Nanobody swaps against the FeS assembly SUF system protein, one mutant at a time

The target is the FeS assembly SUF system protein, possibly a single domain of it, and the binder is a nanobody.

Target sequence: MGDISEDQIMEQLEEVVDPEFDINIVDLGLIYEVTVEGNKVDILMTLTTRGCPFHGIFRDIINEELNKLDGVEEIDIELTFDPHWDPEMMSDEARREFGNIPGRSAF

Starting nanobody: QVQLVESGGRLVQTGGSLRLSCAASGDTSGLRIVGWFRQAPGKEREFVAAIRLKTGRTYYADSVAGRFTISRDNAKNTVALQMNSLKPEDTAIYYCAAHEVDPGPKLSYYWGQGTQVTVSS

The two are predicted to dock like this:
Amino acid sequence: MGDISEDQIMEQLEEVVDPEFDINIVDLGLIYEVTVEGNKVDILMTLTTRGCPFHGIFRDIINEELNKLDGVEEIDIELTFDPHWDPEMMSDEARREFGNIPGRSAF
Amino acid sequence: QVQLVESGGRLVQTGGSLRLSCAASGDTSGLRIVGWFRQAPGKEREFVAAIRLKTGRTYYADSVAGRFTISRDNAKNTVALQMNSLKPEDTAIYYCAAHEVDPGPKLSYYWGQGTQVTVSS
Repeated sequence: MGDISEDQIMEQLEEVVDPEFDINIVDLGLIYEVTVEGNKVDILMTLTTRGCPFHGIFRDIINEELNKLDGVEEIDIELTFDPHWDPEMMSDEARREFGNIPGRSAF
Repeated sequence: QVQLVESGGRLVQTGGSLRLSCAASGDTSGLRIVGWFRQAPGKEREFVAAIRLKTGRTYYADSVAGRFTISRDNAKNTVALQMNSLKPEDTAIYYCAAHEVDPGPKLSYYWGQGTQVTVSS
């Protein structure tokens, strides 16, 4: 009845779906680091593009999901583009699902 | 390609209401999210509200929550922003934005030209 674990945070973040890709942000490769210190959660993450106009929504969605966990009192989210996101950062399953979207076939 | 055209911006008095509309044309089938942003003179563009087209879920900046309502009309291919209890600090150019997910990892987003909202005391 311990402290929140990093594994619990990662599991909860899998419920956060990127509204542009409809792929959760963990499988999309957006989470670079999670650190838990007692009741404080620090998240280092990126976005798929530097110029995404909707990046503020991710902060709100993450806050909503993590506040469902008992014991989370403070959430700090830091965005970084070092390194920049790359499609290779997606999980193998996410990359296959994204690559198989109808309408991508060669002519 | 997608073209976004905003309408409805005008001068209103403090406490008034205004409804903005964003009409989308072209191939809109790939759009995932549509939203509103605003930019006041000398400030950076800031998020106002967004709606996910798949689920209808809405998102609001703290500064407008409870006063503004975003909605969509699928039959008219439009997204609207109802703005109530307007304040002078809501004065800005309001921009409609949309984001499209390409079948590949390529991303596309679109901006409208903006519509001016001025809230006078």

Every structure and every binding change below was computed by a model; none was measured. Residues are counted straight along each chain as shown, not by an antibody numbering scheme.

The first mutant was G35D/R57K/A97S, made on the starting design. In the incumbent, the binder's G35 (CDR1) and A97 (CDR3) each lightly touched the target's F54, while R57 (CDR2) sat at the edge of the target's E64. The result was a predicted loss, so the starting design stayed the incumbent. The model did not settle on a reliable placement for this mutant, which leaves no new contacts to read. R57K keeps its positive charge, so the new negative charge of D35 near greasy F54 is a more natural suspect, but the three swaps were never separated.

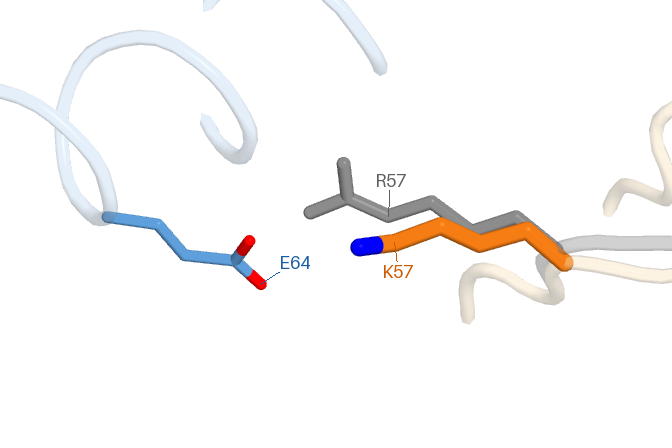
Close-up of R57K laid onto the earlier design's pose, with the old side chain in gray, the new one in orange and the target's E64 in blue. Only one of the repeated predictions is pictured each time, with dashes for its possible hydrogen bonds; the description keeps to bonds found in a majority of the models.

Next came S29P, a single swap in CDR1. S29 had no lasting contact with the target in the incumbent. The model predicted essentially no change, and the incumbent was kept. P29 had no steady contact either, which fits a position that was not taking part in the interface of that design.

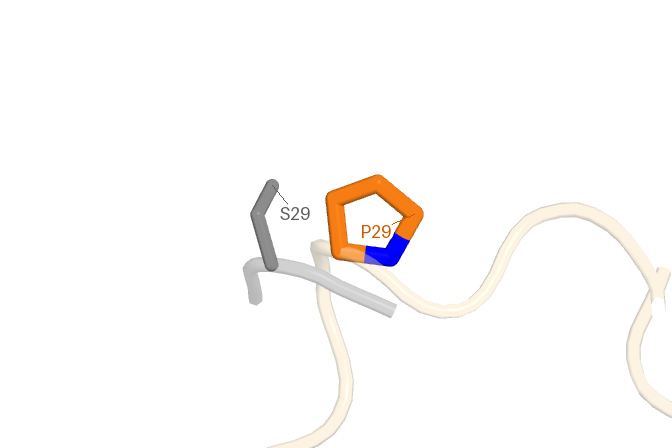
Close-up of S29P, with no target residue close enough to be drawn.

The third mutant was R32K/A50V/G104L. The binder's R32 (CDR1) formed a salt bridge with the target's D22, A50 (CDR2) rested against F54, and G104 (CDR3) had no stable partner. This was a predicted loss, and the incumbent stayed. Again there was no dependable pose to inspect. K32 could still carry the positive charge D22 calls for, so charge alone does not explain the result; the added bulk at 50 and 104 may have mattered, though the trio cannot be untangled.

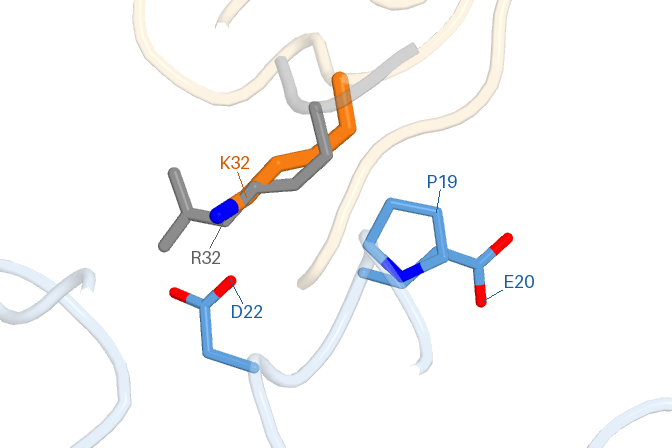
Close-up of R32K, with the target's P19, E20 and D22 drawn.

Then V34A/G35P/K54L was tried. V34 and G35, both in CDR1, made slight contact with the target's F54, and K54 in CDR2 came near D22. The mutant showed a predicted loss and was dropped. The model offered no trustworthy arrangement of the new side chains. One possible factor is K54L, which removes a positive charge close to an acidic residue, but either of the other swaps could also be responsible.

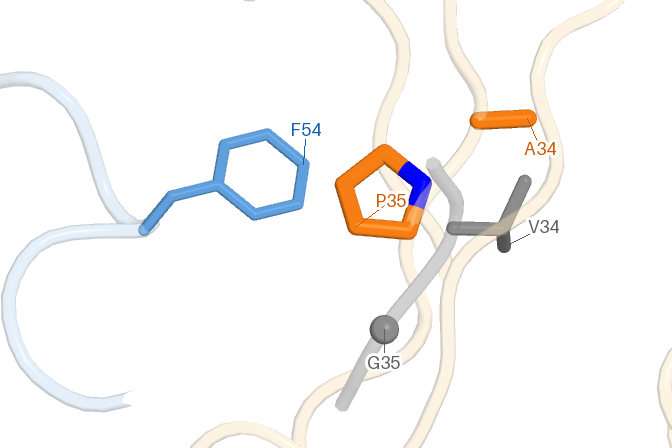
Close-up of V34A and G35P, with the target's F54 drawn.

The fifth mutant was R52N/T55R/H99N. R52 (CDR2) lay against the target's P19 and formed a salt bridge with D22. T55 (CDR2) had no steady contact. H99 (CDR3) hydrogen-bonded to E20 and also leaned on E20 and F54. Here the model gave a predicted gain, and the triple mutant became the new incumbent. N52 now hydrogen-bonded to the backbone of P19, R55 took up a salt bridge with D22, and N99 kept its hydrogen bond to E20 while giving up F54. Elsewhere, L107 lost its contact with T49. The positive charge facing D22 had in effect moved from position 52 to 55, freeing 52 for a smaller polar side chain. That may have helped, but the swaps came as a set and share the credit.

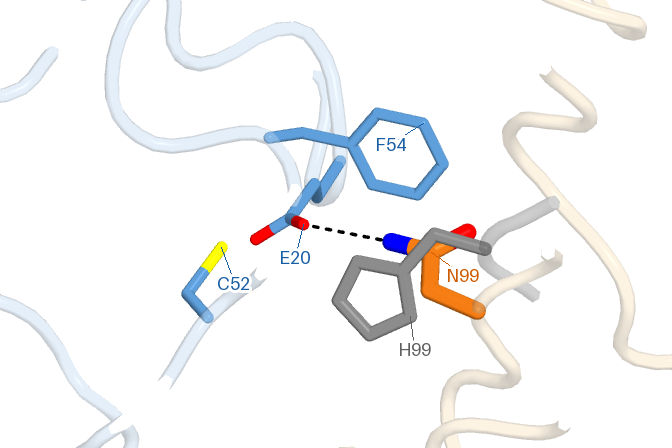
Close-up of H99N, with the target's E20, C52 and F54 drawn.

I33L/K54R/L107D followed on the new incumbent. There, I33 (CDR1) nestled against the target's P19, E20 and F54, K54 formed a salt bridge with D22, and L107 (CDR3) covered E20 and F21. The prediction was no real change, so the incumbent stood. L33 kept all three of its neighbors, R54 only grazed I101 and P102, and D107 was left with a glancing contact to T49. Three contacts were also lost elsewhere: R57 with E64, and P105 with P87 and F98. A negative charge at 107, close to the target's acidic E20, looks unfavorable, but the contacts do not show how the three swaps balanced out.

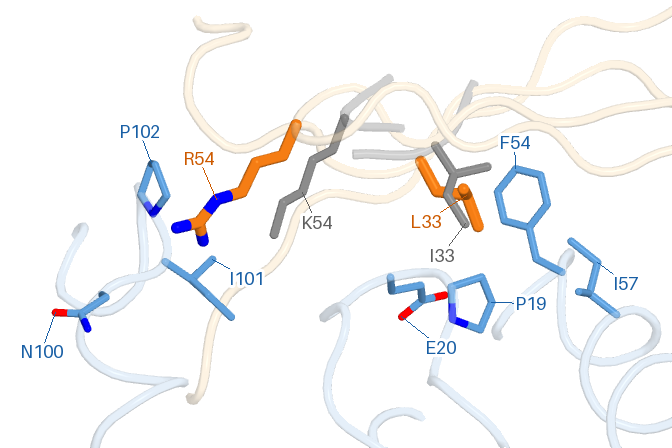
Close-up of I33L and K54R, with the target's P19, E20, F54, I57, N100, I101 and P102 drawn.

I33L was then made alone. In the incumbent, I33 still sat against the target's P19, E20 and F54. This time there was a large predicted gain, and I33L was carried forward. L33 touched the same three residues as before. The changes were around it: R32 regained a salt bridge with D22, N52 added a hydrogen bond to D22, and F47 reached F54, while K54 lost its salt bridge. Leucine is as greasy as isoleucine but branches differently, which may have let the neighbors settle better; the contact list alone does not prove it. Set beside the previous mutant, the result suggests that K54R and L107D together had cost about what I33L gave.

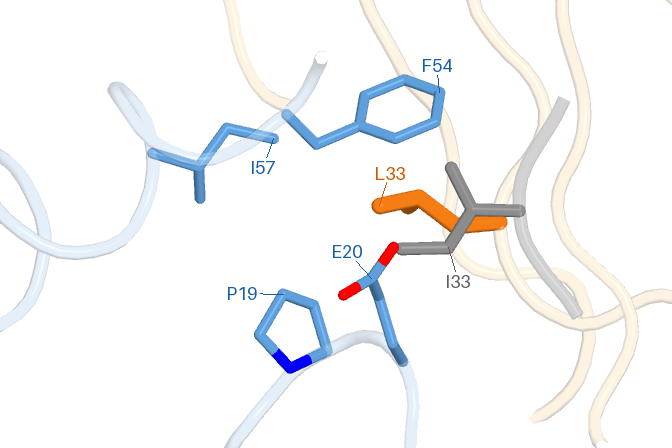
Close-up of I33L, with the target's P19, E20, F54 and I57 drawn.

L107Q was another single swap. L107 was lying over the target's E20 and F21. The outcome was a predicted loss, and the incumbent remained. Q107 held on to F21 and gained a hydrogen bond to T48, but contacts disappeared elsewhere: F47 with F54, K54 with D22, and P105 with F21. Probably the new hydrogen bond did not make up for swapping a greasy side chain for a polar one beside F21.

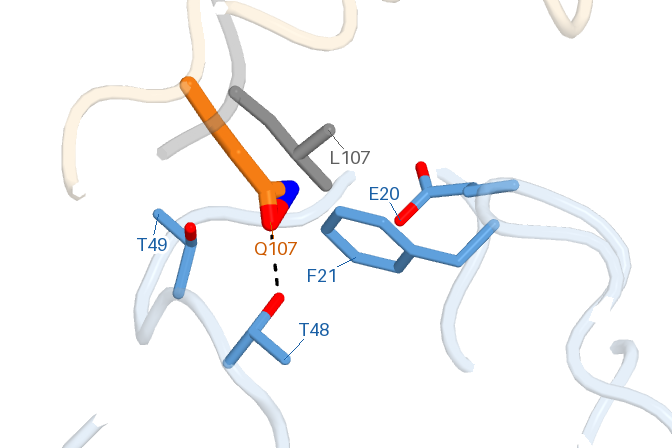
Close-up of L107Q, with the target's E20, F21, T48 and T49 drawn.

K54R was then tested by itself. K54 was resting against the target's D22. The model saw no meaningful difference, and the incumbent was unchanged. R54 merely skimmed D22 and I101, and P105 lost its contact with W85. Both side chains are long and positively charged, so a near tie is reasonable.

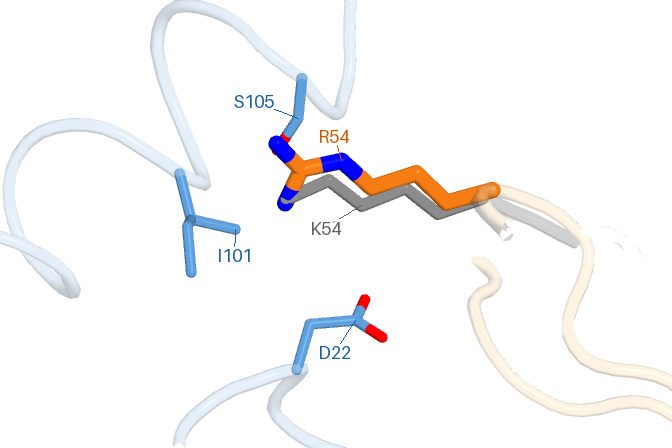
Close-up of K54R, with the target's D22, I101 and S105 drawn.

The tenth mutant was L31V/V101I/P105L. L31 (CDR1) had no lasting contact. V101 (CDR3) sat on the target's F21 and F98 and made a hydrogen bond to R104 through its own backbone. P105 (CDR3) covered F21, W85, P87, M90 and F98. This was a predicted gain, and all three swaps were carried forward. V31 now lay against F107 and hydrogen-bonded to S105 through its backbone. I101 kept only F21, and L105 kept F21, P87 and F98. L4 also reached F107, R72 hydrogen-bonded to the backbone of A106, and N99 recovered its hydrogen bond to E20, though F47 lost F54, and N99 and L107 no longer lay against E20. The likeliest reason is better use of the end of the target chain, S105 to F107, but no single swap can claim it.

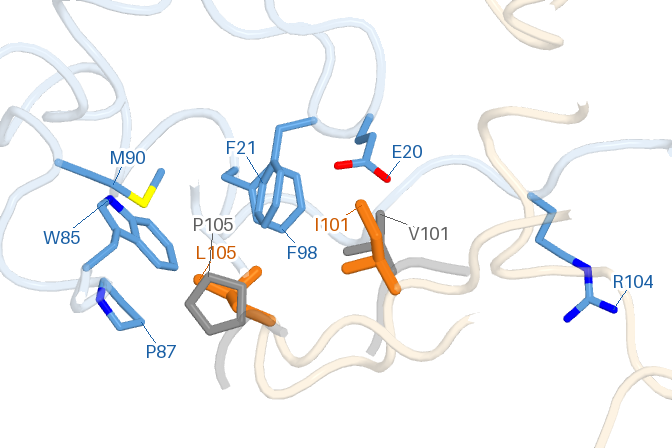
Close-up of V101I and P105L, with the target's E20, F21, W85, P87, M90, F98 and R104 drawn.

L33I/N52I/R57W was built on that incumbent. L33 touched the target's P19, E20 and F54; N52 hydrogen-bonded to the backbone of P19 and to D22; R57 had a salt bridge with E64. The mutant suffered a large predicted loss and was not kept. I33 held the same three residues, I52 retained only P19, and W57 found no steady partner. R32 also lost its salt bridge with D22, although K54 formed one. Losing polar and charged partners at 52 and 57 is a sensible explanation, with the return to isoleucine at 33 possibly adding to it.

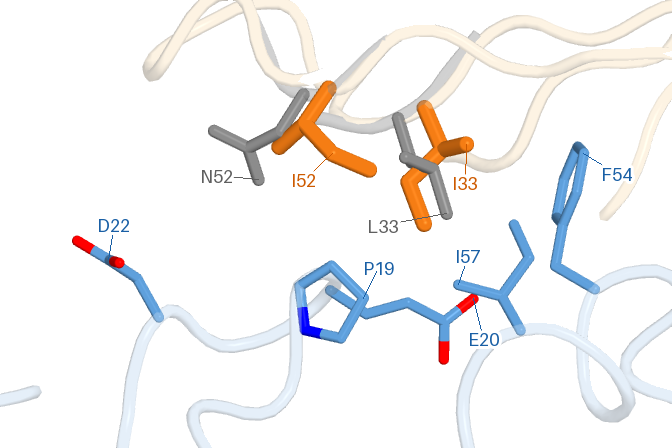
Close-up of L33I and N52I, with the target's P19, E20, D22, F54 and I57 drawn.

In V31F/R55L/N99S, the old residues were V31, against the target's F107 and bonded to S105 through its backbone; R55, in a salt bridge with D22; and N99, hydrogen-bonded to E20. Predicted binding hardly moved, and the incumbent was retained. F31 still covered F107 but lost the bond to S105, L55 only brushed D22, and S99 kept its hydrogen bond to E20 while lying closer against it. R32 picked up E20, including its backbone, and F47 regained F54. Small gains may have offset the missing charge at 55.

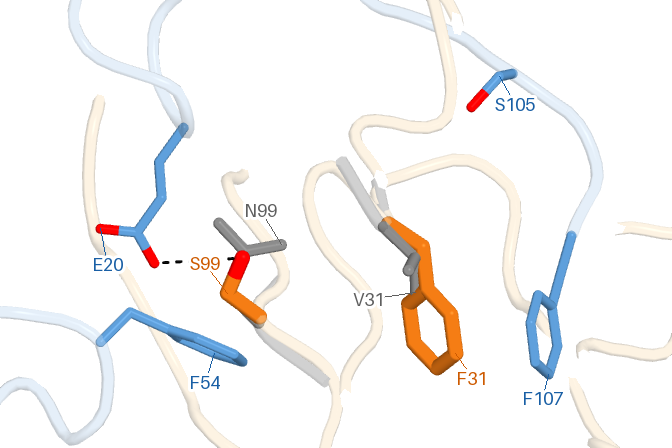
Close-up of V31F and N99S, with the target's E20, F54, S105 and F107 drawn.

K54R came up again, now on the newer incumbent, where K54 lay against the target's D22. Once more the prediction was a tie, and K54 stayed. R54 turned to I101 instead, and L107 regained contact with E20. With the positive charge preserved, this position again seemed indifferent to the choice.

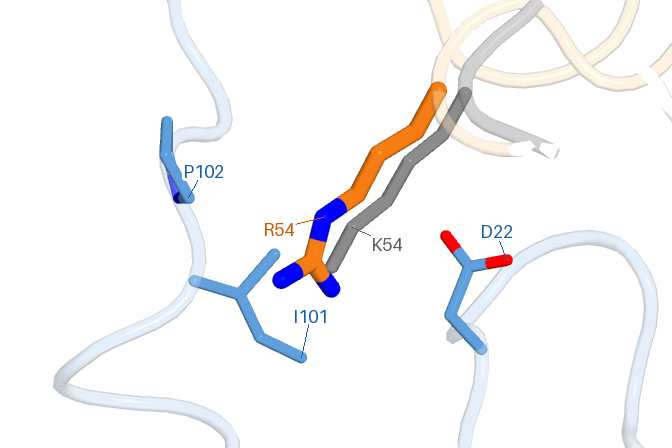
Close-up of K54R, with the target's D22, I101 and P102 drawn.

S29K/L33F/Y109I was next. By now S29 touched the target's R104 and shared a backbone-to-backbone hydrogen bond with S105. L33 sat on P19, E20 and F54. Y109 (CDR3) hydrogen-bonded to E20 and covered E20, C52, P53 and F54. A large predicted loss followed, and the incumbent stayed. The whole binder shifted in the model. K29 had no steady contact, F33 kept its old partners and added I57, and I109 was left grazing C52. L4, A24 and T28 all lost F107. A lysine facing R104 would meet like charge, and isoleucine cannot replace tyrosine's hydrogen bond, so either swap could have contributed.

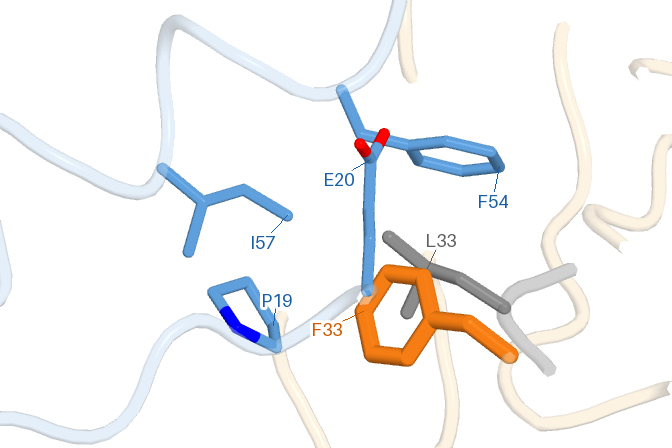
Close-up of L33F, with the target's P19, E20, F54 and I57 drawn.

N52K tested position 52 alone. N52 hydrogen-bonded to the target's P19 backbone and to D22. The model returned a large predicted loss, and N52 was kept. K52 did form a salt bridge with D22 and still touched P19, but the hydrogen bond to the P19 backbone was gone, as were L4's contact with F107, L33's with E20, and R32's hydrogen bond to the F21 backbone. D22 already had positively charged neighbors, so another charge probably added little while the longer side chain disturbed its surroundings.

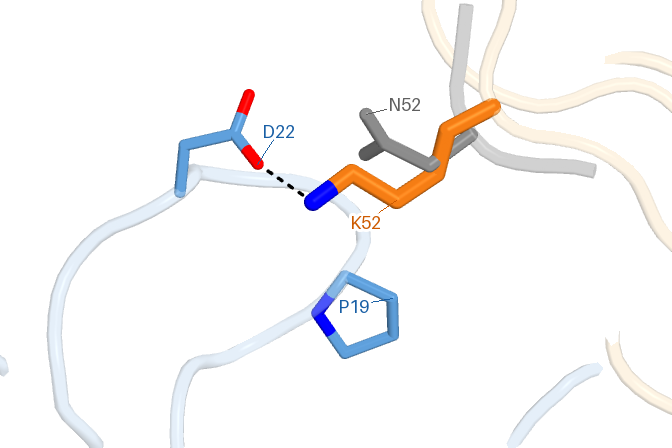
Close-up of N52K, with the target's P19 and D22 drawn.

The sixteenth mutant, D27Y/R32Y/N99Y, put three tyrosines in the loops. D27 had no steady contact; R32 hydrogen-bonded to the target's F21 backbone, paired with D22 and lay against F98; N99 hydrogen-bonded to E20. It was a large predicted loss, and the incumbent held. No firm pose emerged, so the new contacts are unknown. Tyrosine at 32 cannot supply the positive charge that D22 had been paired with, which is a likely part of the cause.

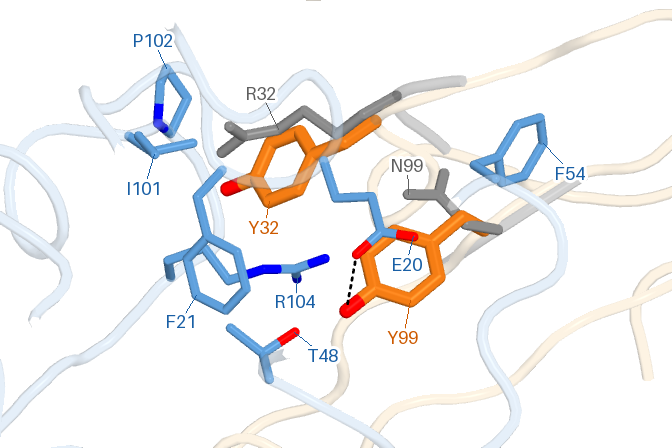
Close-up of R32Y and N99Y, with the target's E20, F21, T48, F54, I101, P102 and R104 drawn.

L33G/Y59F/I101Y changed three residues that were all in contact: L33 with the target's P19, E20 and F54, Y59 (CDR2) with P19, I57 and I61, and I101 with F21. The model predicted a large loss, and nothing was carried forward. It could not place the mutant with confidence. Glycine has no side chain to cover that greasy patch, so L33G is a fair suspect, though not an isolated one.

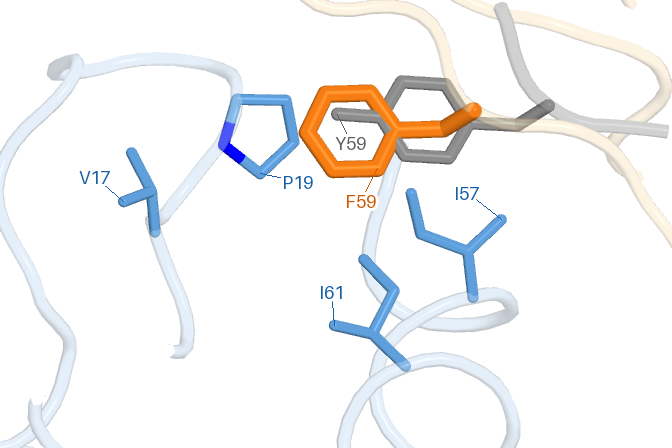
Close-up of Y59F, with the target's V17, P19, I57 and I61 drawn.

G30S was a single CDR1 swap at a residue without a steady contact. It made no predicted difference worth noting, and G30 remained. S30 just reached the target's R104, R32 gained contact with E20, and V31 lost F107. A small side chain at the rim seems to have had little to offer either way.

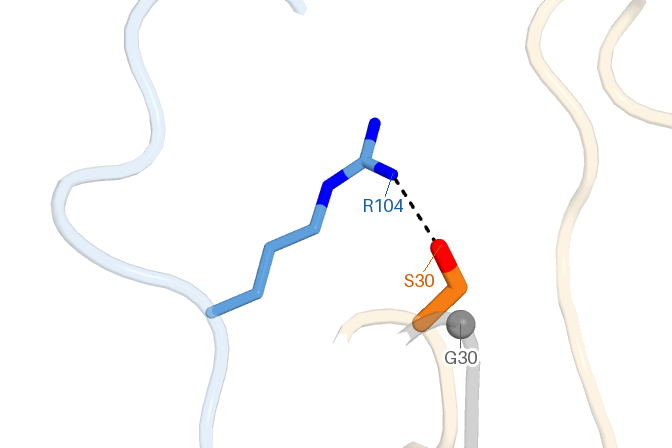
Close-up of G30S, with the target's R104 drawn.

The last mutant was D27P/R32I/L105F. D27 was not in steady contact, R32 held the F21 backbone, D22 and F98 of the target, and L105 covered F21, P87 and F98. It came out as a predicted loss, leaving the incumbent in place. P27 made no contact, and I32 moved onto E20 and I101. F105 actually spread further, adding M90 and R95. K54 formed a salt bridge with D22, but N52 lost its hydrogen bond there. The missing charge at 32 is the plainest explanation, since the contacts at 105 grew.

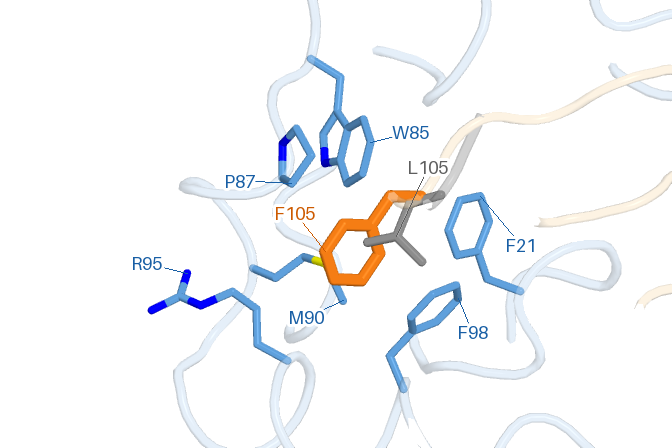
Close-up of L105F, with the target's F21, W85, P87, M90, R95 and F98 drawn.

The best design overall was therefore the incumbent set by L31V/V101I/P105L, which also carries R52N/T55R/H99N and I33L. Against the starting design it shows a large predicted gain.

Final nanobody: QVQLVESGGRLVQTGGSLRLSCAASGDTSGVRLVGWFRQAPGKEREFVAAINLKRGRTYYADSVAGRFTISRDNAKNTVALQMNSLKPEDTAIYYCAANEIDPGLKLSYYWGQGTQVTVSS

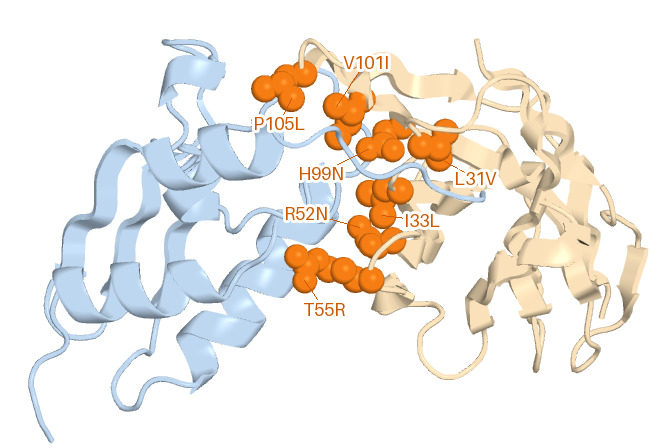
The whole final complex, with the target in pale blue, the binder in pale orange and the side chains that differ from the start as orange spheres.

What the predictions favor for this target is a greasy center ringed by well-matched polar and charged contacts. At 33, leucine is the clearest choice: it beat isoleucine in a direct swap, while mutants carrying glycine or phenylalanine there lost. At 107, keep a greasy leucine, since glutamine alone was worse. At 52, asparagine suits the P19 backbone and D22, and lysine alone was much worse despite its salt bridge.

Arginine at 32 looks important for D22 and the F21 backbone; lysine, tyrosine and isoleucine all appeared in losing mutants, though never alone. At 54, lysine and arginine were interchangeable. R55 arrived with a gain, yet a mutant with leucine there tied, so its value is uncertain. R57 pairs with E64 and is best kept. At 99, a small polar residue such as asparagine or serine suits E20. Tyrosine at 109 both covers the greasy surface and hydrogen-bonds to E20, and its one replacement, isoleucine, came in a losing mutant.

Valine at 31, isoleucine at 101 and leucine at 105 helped as a group, alongside new contacts with the target's final residues. Above all, the predictions advise against giving up the positive charge at 32, adding bulk or charge at 52, putting polar groups at 107, or replacing G35, whose two substitutions both came in losing sets.